# Fitting an antibody to the RelE toxin

How does an antibody grip a surface that mixes aromatic rings and prolines with positive charge and exposed backbone? Rings call for close nonpolar packing, while polar groups need partners to replace the water they lose. That is the problem at this site on RelE, the toxin of a bacterial addiction module. Every structure and binding outcome here is a computed prediction, with no laboratory measurement behind it.

Target sequence: MQWQVKFFQNYRGDYPVKDFIMKQDEKTYAKILALIKLLNNNGPFIRPPYVKKIIDNVWELRITGKTQIRIFYIYFNNIFYLLHIFIKKTQKTPNNEIKIALDRARRII

Starting antibody Fv: VH: EVQLVQSGAEVKKPGESLKISCKGSGYTFTKFPIAWVRQMPGKGLEWMGMISPKYDPTVYSPSFQGQVTISADKSITTAYLQWSSLKASDTAMYYCARARSPYSYAFKYWGQGTLVTVSS VL: DIVMTQTPLSSPVTLGQPASISCRSSQSLLNLLGENELSWLQQRPGQPPRLLIYKASTRASGVPDRFSGSGAGTDFTLKISRVEAEDVGVYYCMQSFEFPFTFGGGTKVEIK

Predicted starting complex, target first:
Amino acid sequence: MQWQVKFFQNYRGDYPVKDFIMKQDEKTYAKILALIKLLNNNGPFIRPPYVKKIIDNVWELRITGKTQIRIFYIYFNNIFYLLHIFIKKTQKTPNNEIKIALDRARRII
Amino acid sequence: EVQLVQSGAEVKKPGESLKISCKGSGYTFTKFPIAWVRQMPGKGLEWMGMISPKYDPTVYSPSFQGQVTISADKSITTAYLQWSSLKASDTAMYYCARARSPYSYAFKYWGQGTLVTVSS
Amino acid sequence: DIVMTQTPLSSPVTLGQPASISCRSSQSLLNLLGENELSWLQQRPGQPPRLLIYKASTRASGVPDRFSGSGAGTDFTLKISRVEAEDVGVYYCMQSFEFPFTFGGGTKVEIK
């Protein structure tokens, strides 16, 4: 049982989330892929603390440990779209990161 | 005070339709999936599938995909298990269950069961 | 699908003596948080299942401390330190690591 997961593609054909992931060290890369696989396997039944609702239909995949990485996503037409990824430097998510995800979500709907 | 109350026992003939219910109370219904579990006479437990009532996504065990329909009506906090055409092999006890918390699928809350008997 | 293998099939025990039930999964149940997605359920005759243990070793509220769970990865054990008459029934392990969720075949505990 698997749900489809895709990376957001911008107007230029770039994959900003995929590109960010490919730049990470081996341990962080492995953690990100394991968490994306969890989303692929569990779909809309993925549960906290792996996920947190942010606003509207935008959700957050959560990577814990030394590096605090967050992946914003939506579920639309049976596909999970990974919209934006960033390193969380403070306890609160900066509003500009949320705005990026919301802007990208509108382009998919 | 979380409770899951199921509809009463059913005696049916092969080919008939059936919809059994599981009413949740004492909690926010839309925050928790409801699972359905079959127990054939003298047999073990089988997980059939699960529904999240807020947006109605469902997941089915492959053994039950296409054989039953799991649905929910959040306005009356009720989940359903439904057959369009019953078979004698559908004779079983059916339980609904809810996880203890949103953080795990450890099923703490169980309905009393609905016995479905299908005989020609 | 993850296959859950329970042994023994039947466990007749003398009242007041310990019982031990084994559950083996066909793959690891250890999640990304370091938790084992394994529950133990009790089903008394004529009753719905009752949650005893979750996360392999955590006792559910209201469950007597004579019930304990242990193990990790693929091998899990439920122990009843001193079997009482009310402990008669069928015990199931269940994995919730991945869909479809699956149960062991059950272990019948009875007083001999």

Numbering runs sequentially along each chain. Antibody residues are marked VH or VL, and unmarked residues belong to RelE. Each variant is compared with the parent sequence, the best design up to that point.

Initially, RelE's Phe45 is surrounded by VH Pro33, VH Met50, VH Ser52, VH Pro57, VH Val59 and VL Phe99. CDR-H3 and CDR-L1 cover the stretch from Arg47 to Tyr50.

## 1. VH Y55G / VL N31Y

Problem: VH Tyr55 in CDR-H2 has no steady target contact, and VL Asn31 in CDR-L1 only grazes Arg47 and Tyr50. What happens when they become glycine and tyrosine?

Solution: The variant ranks far worse and cannot be placed reliably on RelE. Glycine may loosen its loop, or the new ring may crowd the interface; the effects cannot be separated.

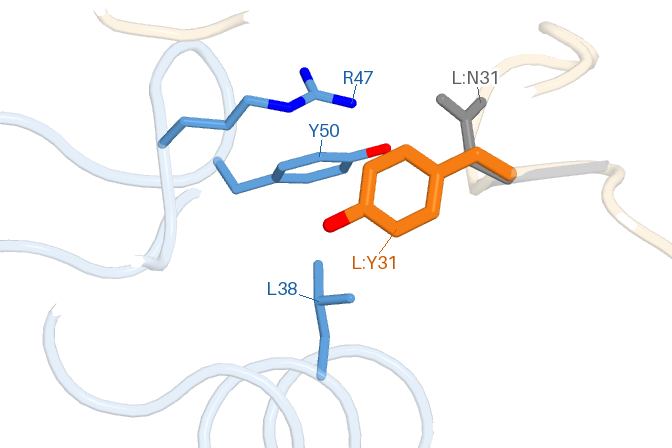
VL N31Y is overlaid on the parent pose near Leu38, Arg47 and Tyr50, with the old side chain gray, the new one orange and target residues blue. Here and below, any dashes link polar atoms that lie close in one sampled model; the text goes by what most predictions agree on, which may be fewer bonds.

## 2. VH Y103F

Problem: VH Tyr103 in CDR-H3 lies against Pro48 and Pro49, and its backbone hydrogen-bonds to Arg47. Does removing its hydroxyl matter?

Solution: The swap is predicted to be very harmful, leaving the binding geometry uncertain. Phenylalanine retains both ring and backbone, so those contacts do not explain the loss.

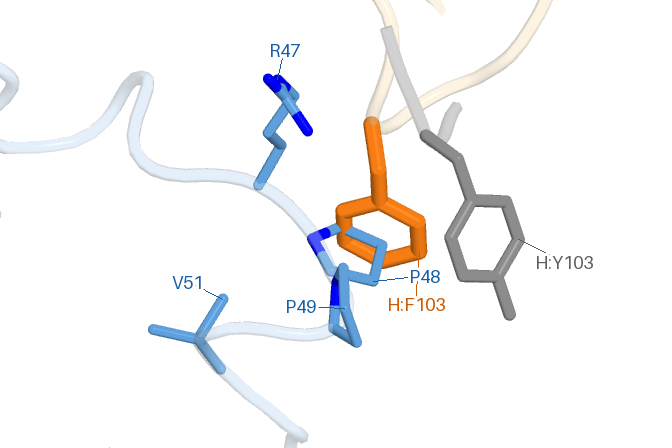
VH Y103F is overlaid on the parent pose beside Arg47, Pro48 and Pro49.

## 3. VH P102Y / VL F99M

Problem: VH Pro102 in CDR-H3 brushes Arg47 and Pro48, while VL Phe99 in CDR-L3 meets Met1, Trp3, Asn42 and Phe45. How do tyrosine and methionine fare in their places?

Solution: The modelled interaction gets much weaker, and no dependable arrangement emerges. Added bulk in CDR-H3, the loss of a flat ring beside the target's aromatics, or both could be responsible.

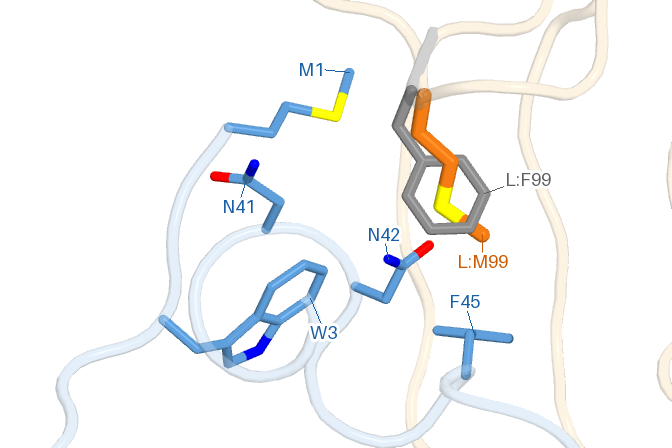
VL F99M is superimposed on the parent pose near Met1, Trp3, Asn42 and Phe45.

## 4. VH V59A

Problem: VH Val59 in CDR-H2 touches Met1, Trp3 and Phe45. What does trimming it to alanine do?

Solution: This variant ranks worse, with its placement unresolved. Alanine is probably too short to fill the space against this nonpolar patch.

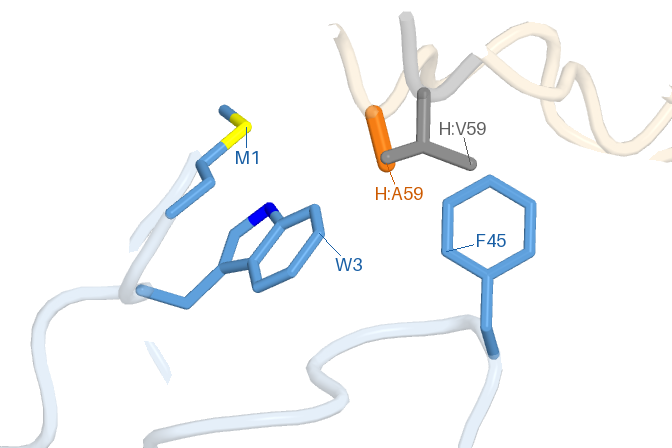
VH V59A is shown with Met1, Trp3 and Phe45.

## 5. VH Y103I

Problem: The ring of VH Tyr103 rests on Pro48 and Pro49. Can isoleucine, a branched hydrocarbon side chain, take over?

Solution: The ranking is far worse, and no trustworthy contacts can be read. A flat aromatic face may suit the prolines better, although the phenylalanine result suggests that a ring alone is insufficient.

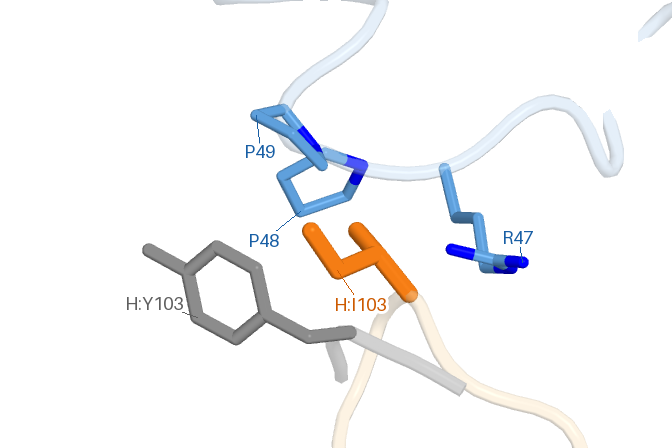
VH Y103I is laid over the parent pose beside Arg47, Pro48 and Pro49.

## 6. VH P33I / VL L32F

Problem: VH Pro33 in CDR-H1 contacts Phe45, and VL Leu32 in CDR-L1 contacts Ala34 and Tyr50. What follows from enlarging them to isoleucine and phenylalanine?

Solution: Together the swaps are predicted to be very harmful, and the complex is poorly defined. Either larger side chain might overfill an already occupied space.

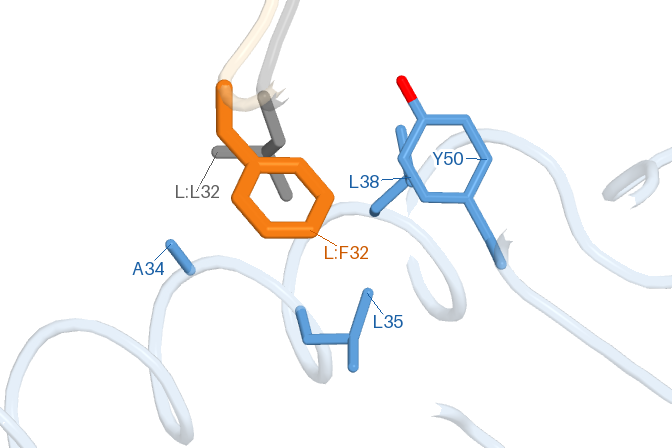
VL L32F is overlaid on the parent pose among Ala34, Leu35, Leu38 and Tyr50.

## 7. VH S52N / VH Y55L

Problem: In CDR-H2, VH Ser52 sits against Phe45, while VH Tyr55 lacks a consistent partner. How do asparagine and leucine compare?

Solution: The modelled interaction gets stronger, and this becomes the parent sequence. VH Asn52 keeps the Phe45 contact and hydrogen-bonds to the backbone of Pro44, while VH Leu55 reaches Tyr75. The amide's longer reach and the new nonpolar contact are both plausible contributors.

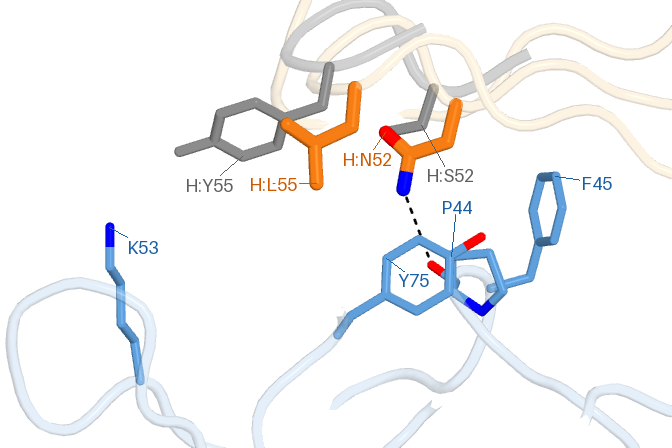
VH S52N / VH Y55L is shown with Pro44, Phe45, Lys53 and Tyr75.

## 8. VH N52D / VH Y103F

Problem: VH Asn52 bonds to the Pro44 backbone and touches Phe45, and VH Tyr103 spans Arg47 to Pro49. What if they become aspartate and phenylalanine?

Solution: The pair ranks far worse and yields no credible pose. Aspartate cannot donate a side-chain hydrogen bond to a backbone carbonyl, but VH Y103F is damaging alone and could explain the whole result.

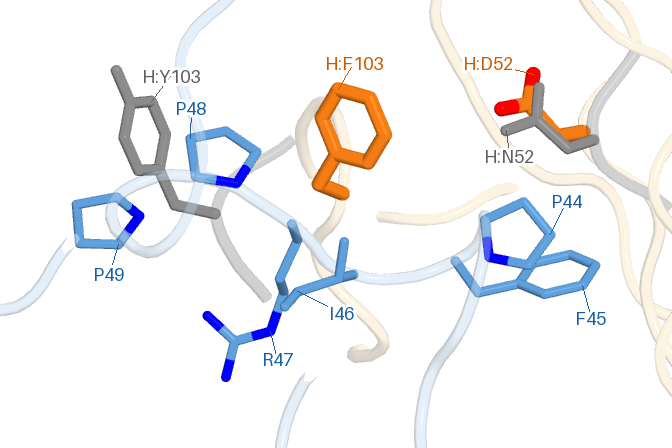
VH N52D / VH Y103F is overlaid on the parent pose along Pro44 to Pro49.

## 9. VH I51L

Problem: VH Ile51 in CDR-H2 makes only glancing contact with Phe45. What is the effect of its isomer, leucine?

Solution: The modelled interaction becomes much weaker, with no settled orientation. Direct contacts offer little explanation; moving the branch point may disturb the packing that supports the loop.

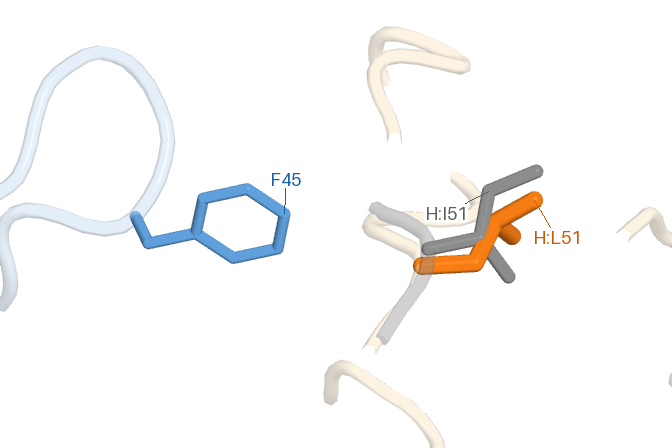
VH I51L is shown near Phe45.

## 10. VH P102S / VL L32I

Problem: In the current parent sequence, VH Pro102 leans on Pro48, and VL Leu32 on Tyr50 and Ile63. How do serine and isoleucine perform?

Solution: They rank far worse, and the interface cannot be modelled with confidence. Serine may give up packing, or isoleucine's branch near the backbone may fit poorly beside Tyr50.

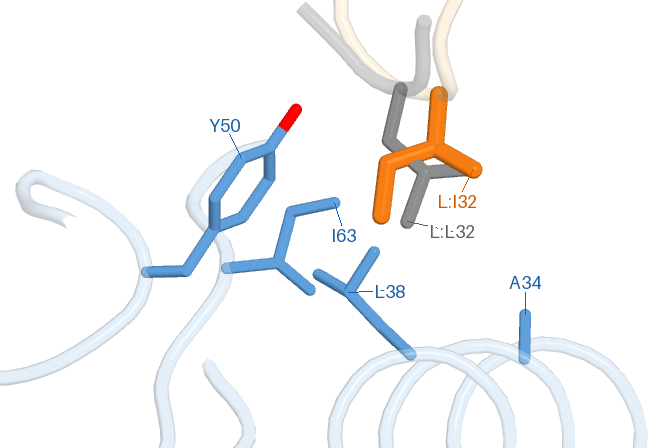
VL L32I is superimposed on the parent pose near Ala34, Leu38, Tyr50 and Ile63.

## 11. VH S104G / VL N31T

Problem: VH Ser104 in CDR-H3 skims Arg47, and VL Asn31 skims Arg47 and Tyr50. What do glycine and threonine change?

Solution: The combination is predicted to be harmful. VH Gly104 still grazes Arg47, VL Thr31 grazes only Tyr50, and VH Tyr103 loses its packing against Pro49. One or both original residues may help position their neighbours.

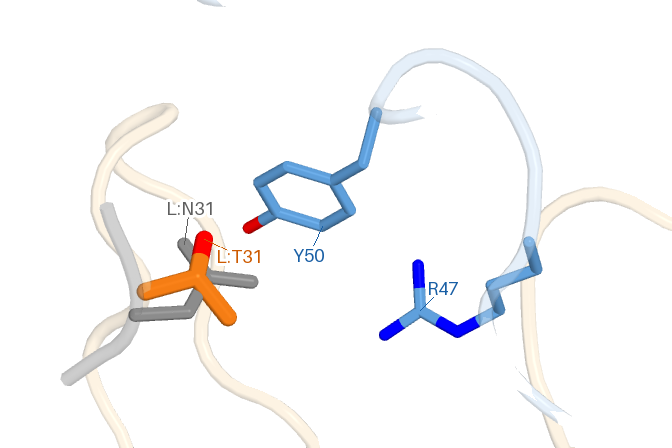
VL N31T is shown with Arg47 and Tyr50.

## 12. VH Y103L / VH S104D

Problem: VH Tyr103 covers Pro48 and Pro49, and VH Ser104 lightly touches the positively charged Arg47. What comes of leucine and aspartate here?

Solution: The variant ranks far worse, with no reliable structure to show a salt bridge. Losing the tyrosine is a likely cause, given variants 2 and 5, so aspartate's own effect remains unknown.

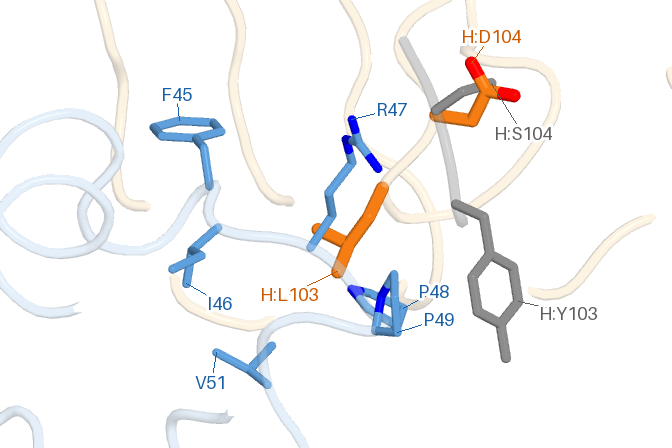
VH Y103L / VH S104D is laid over the parent pose near Phe45, Arg47, Pro48 and Pro49.

## 13. VH P57A

Problem: VH Pro57 in CDR-H2 lies against Pro44. What happens when alanine replaces its ring?

Solution: The swap is predicted to be helpful and joins the parent sequence. VH Ala57 keeps the Pro44 contact and VH Leu55 gains one, although VL Leu32 loses touch with Ile63. Releasing proline's backbone constraint may let the loop settle around Pro44.

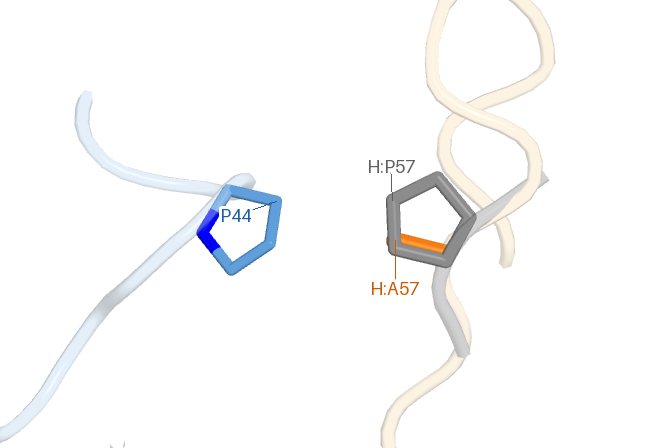
VH P57A is shown beside Pro44.

## 14. VL N31L / VL F99M

Problem: VL Asn31 sits at the fringe of Arg47 and Tyr50, while VL Phe99 meets Trp3, Asn42 and Phe45. How do leucine and methionine rank?

Solution: They rank worse. VL Leu31 nestles against Tyr50, and VL Met99 keeps the ring's partners and adds Met1. The backbones of VL Leu32 and VL Leu33 gain hydrogen bonds to Tyr50, and VL Leu32 regains Ile63. These gains do not explain the decline; perhaps flexible methionine fits the aromatic patch less well than a rigid ring.

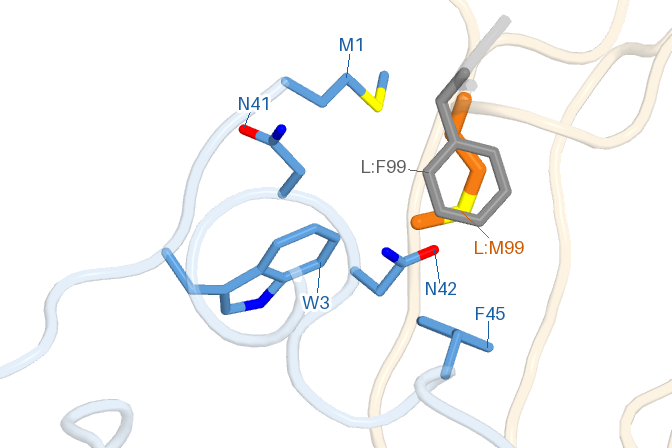
VL F99M is shown with Met1, Trp3, Asn41, Asn42 and Phe45.

## 15. VH P102E / VL E37D

Problem: VH Pro102 now only brushes Arg47 and Pro48, and VL Glu37 in CDR-L1 forms a salt bridge with Arg47. What results from glutamate at the first position and aspartate at the second?

Solution: The modelled interaction gets stronger, and both swaps are kept. VH Glu102 rests against Pro48, VL Asp37 preserves the salt bridge, and the VL Leu32 backbone gains a hydrogen bond to Tyr50. The shorter acid may draw CDR-L1 closer, and extra negative charge may suit the surroundings of Arg47, but neither swap is tested alone.

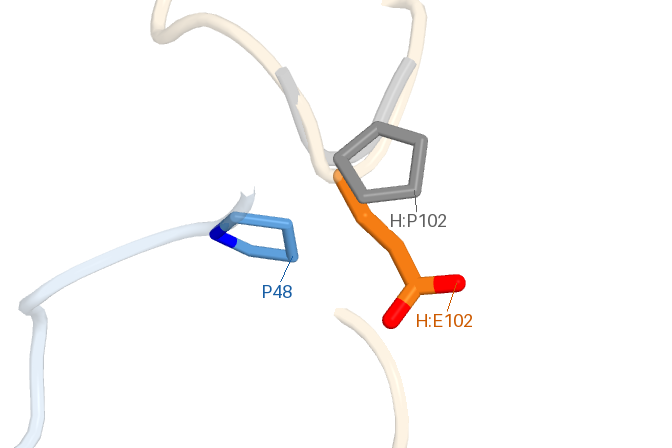
VH P102E is shown beside Pro48.

## What RelE asks of a binder

Variant 15 is the best overall, carrying VH S52N / VH Y55L / VH P57A / VH P102E / VL E37D. It ranks far better than the start, and its interface is predicted with confidence.

Final sequence: VH: EVQLVQSGAEVKKPGESLKISCKGSGYTFTKFPIAWVRQMPGKGLEWMGMINPKLDATVYSPSFQGQVTISADKSITTAYLQWSSLKASDTAMYYCARARSEYSYAFKYWGQGTLVTVSS VL: DIVMTQTPLSSPVTLGQPASISCRSSQSLLNLLGENDLSWLQQRPGQPPRLLIYKASTRASGVPDRFSGSGAGTDFTLKISRVEAEDVGVYYCMQSFEFPFTFGGGTKVEIK

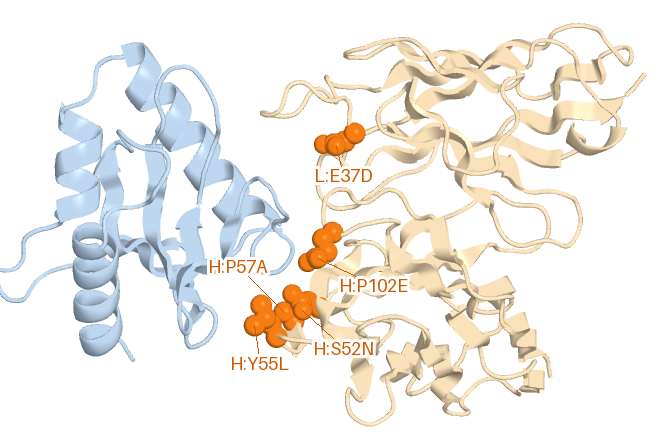
The final complex shows RelE in pale blue and the antibody in pale orange, with side chains that differ from the start as orange spheres.

The predictions favor a snug, largely nonpolar enclosure for Phe45, built from VH Pro33, VH Met50, VH Val59 and VL Phe99, the last two also reaching Trp3. Around Pro44, they favor a hydrogen-bond donor at VH 52 together with leucine at VH 55, and alanine over proline at VH 57.

Arg47 is best met by an acid at VL 37, with aspartate preferred in combination with VH Glu102. VH Tyr105 flanks that arginine and bonds to the Phe45 backbone, VH Tyr103 covers Pro48 and Pro49, and VL Leu32 and VL Leu33 supply nonpolar surface for Tyr50.

The clearest things to avoid, judging from single swaps, are replacing VH Tyr103, shrinking VH Val59 and changing VH Ile51 to leucine. Swaps at VH 33, VH 104, VL 31, VL 32 and VL 99 are also disfavored, though only tested in pairs. Neither chemical similarity nor added contacts guarantees stronger predicted binding at this site.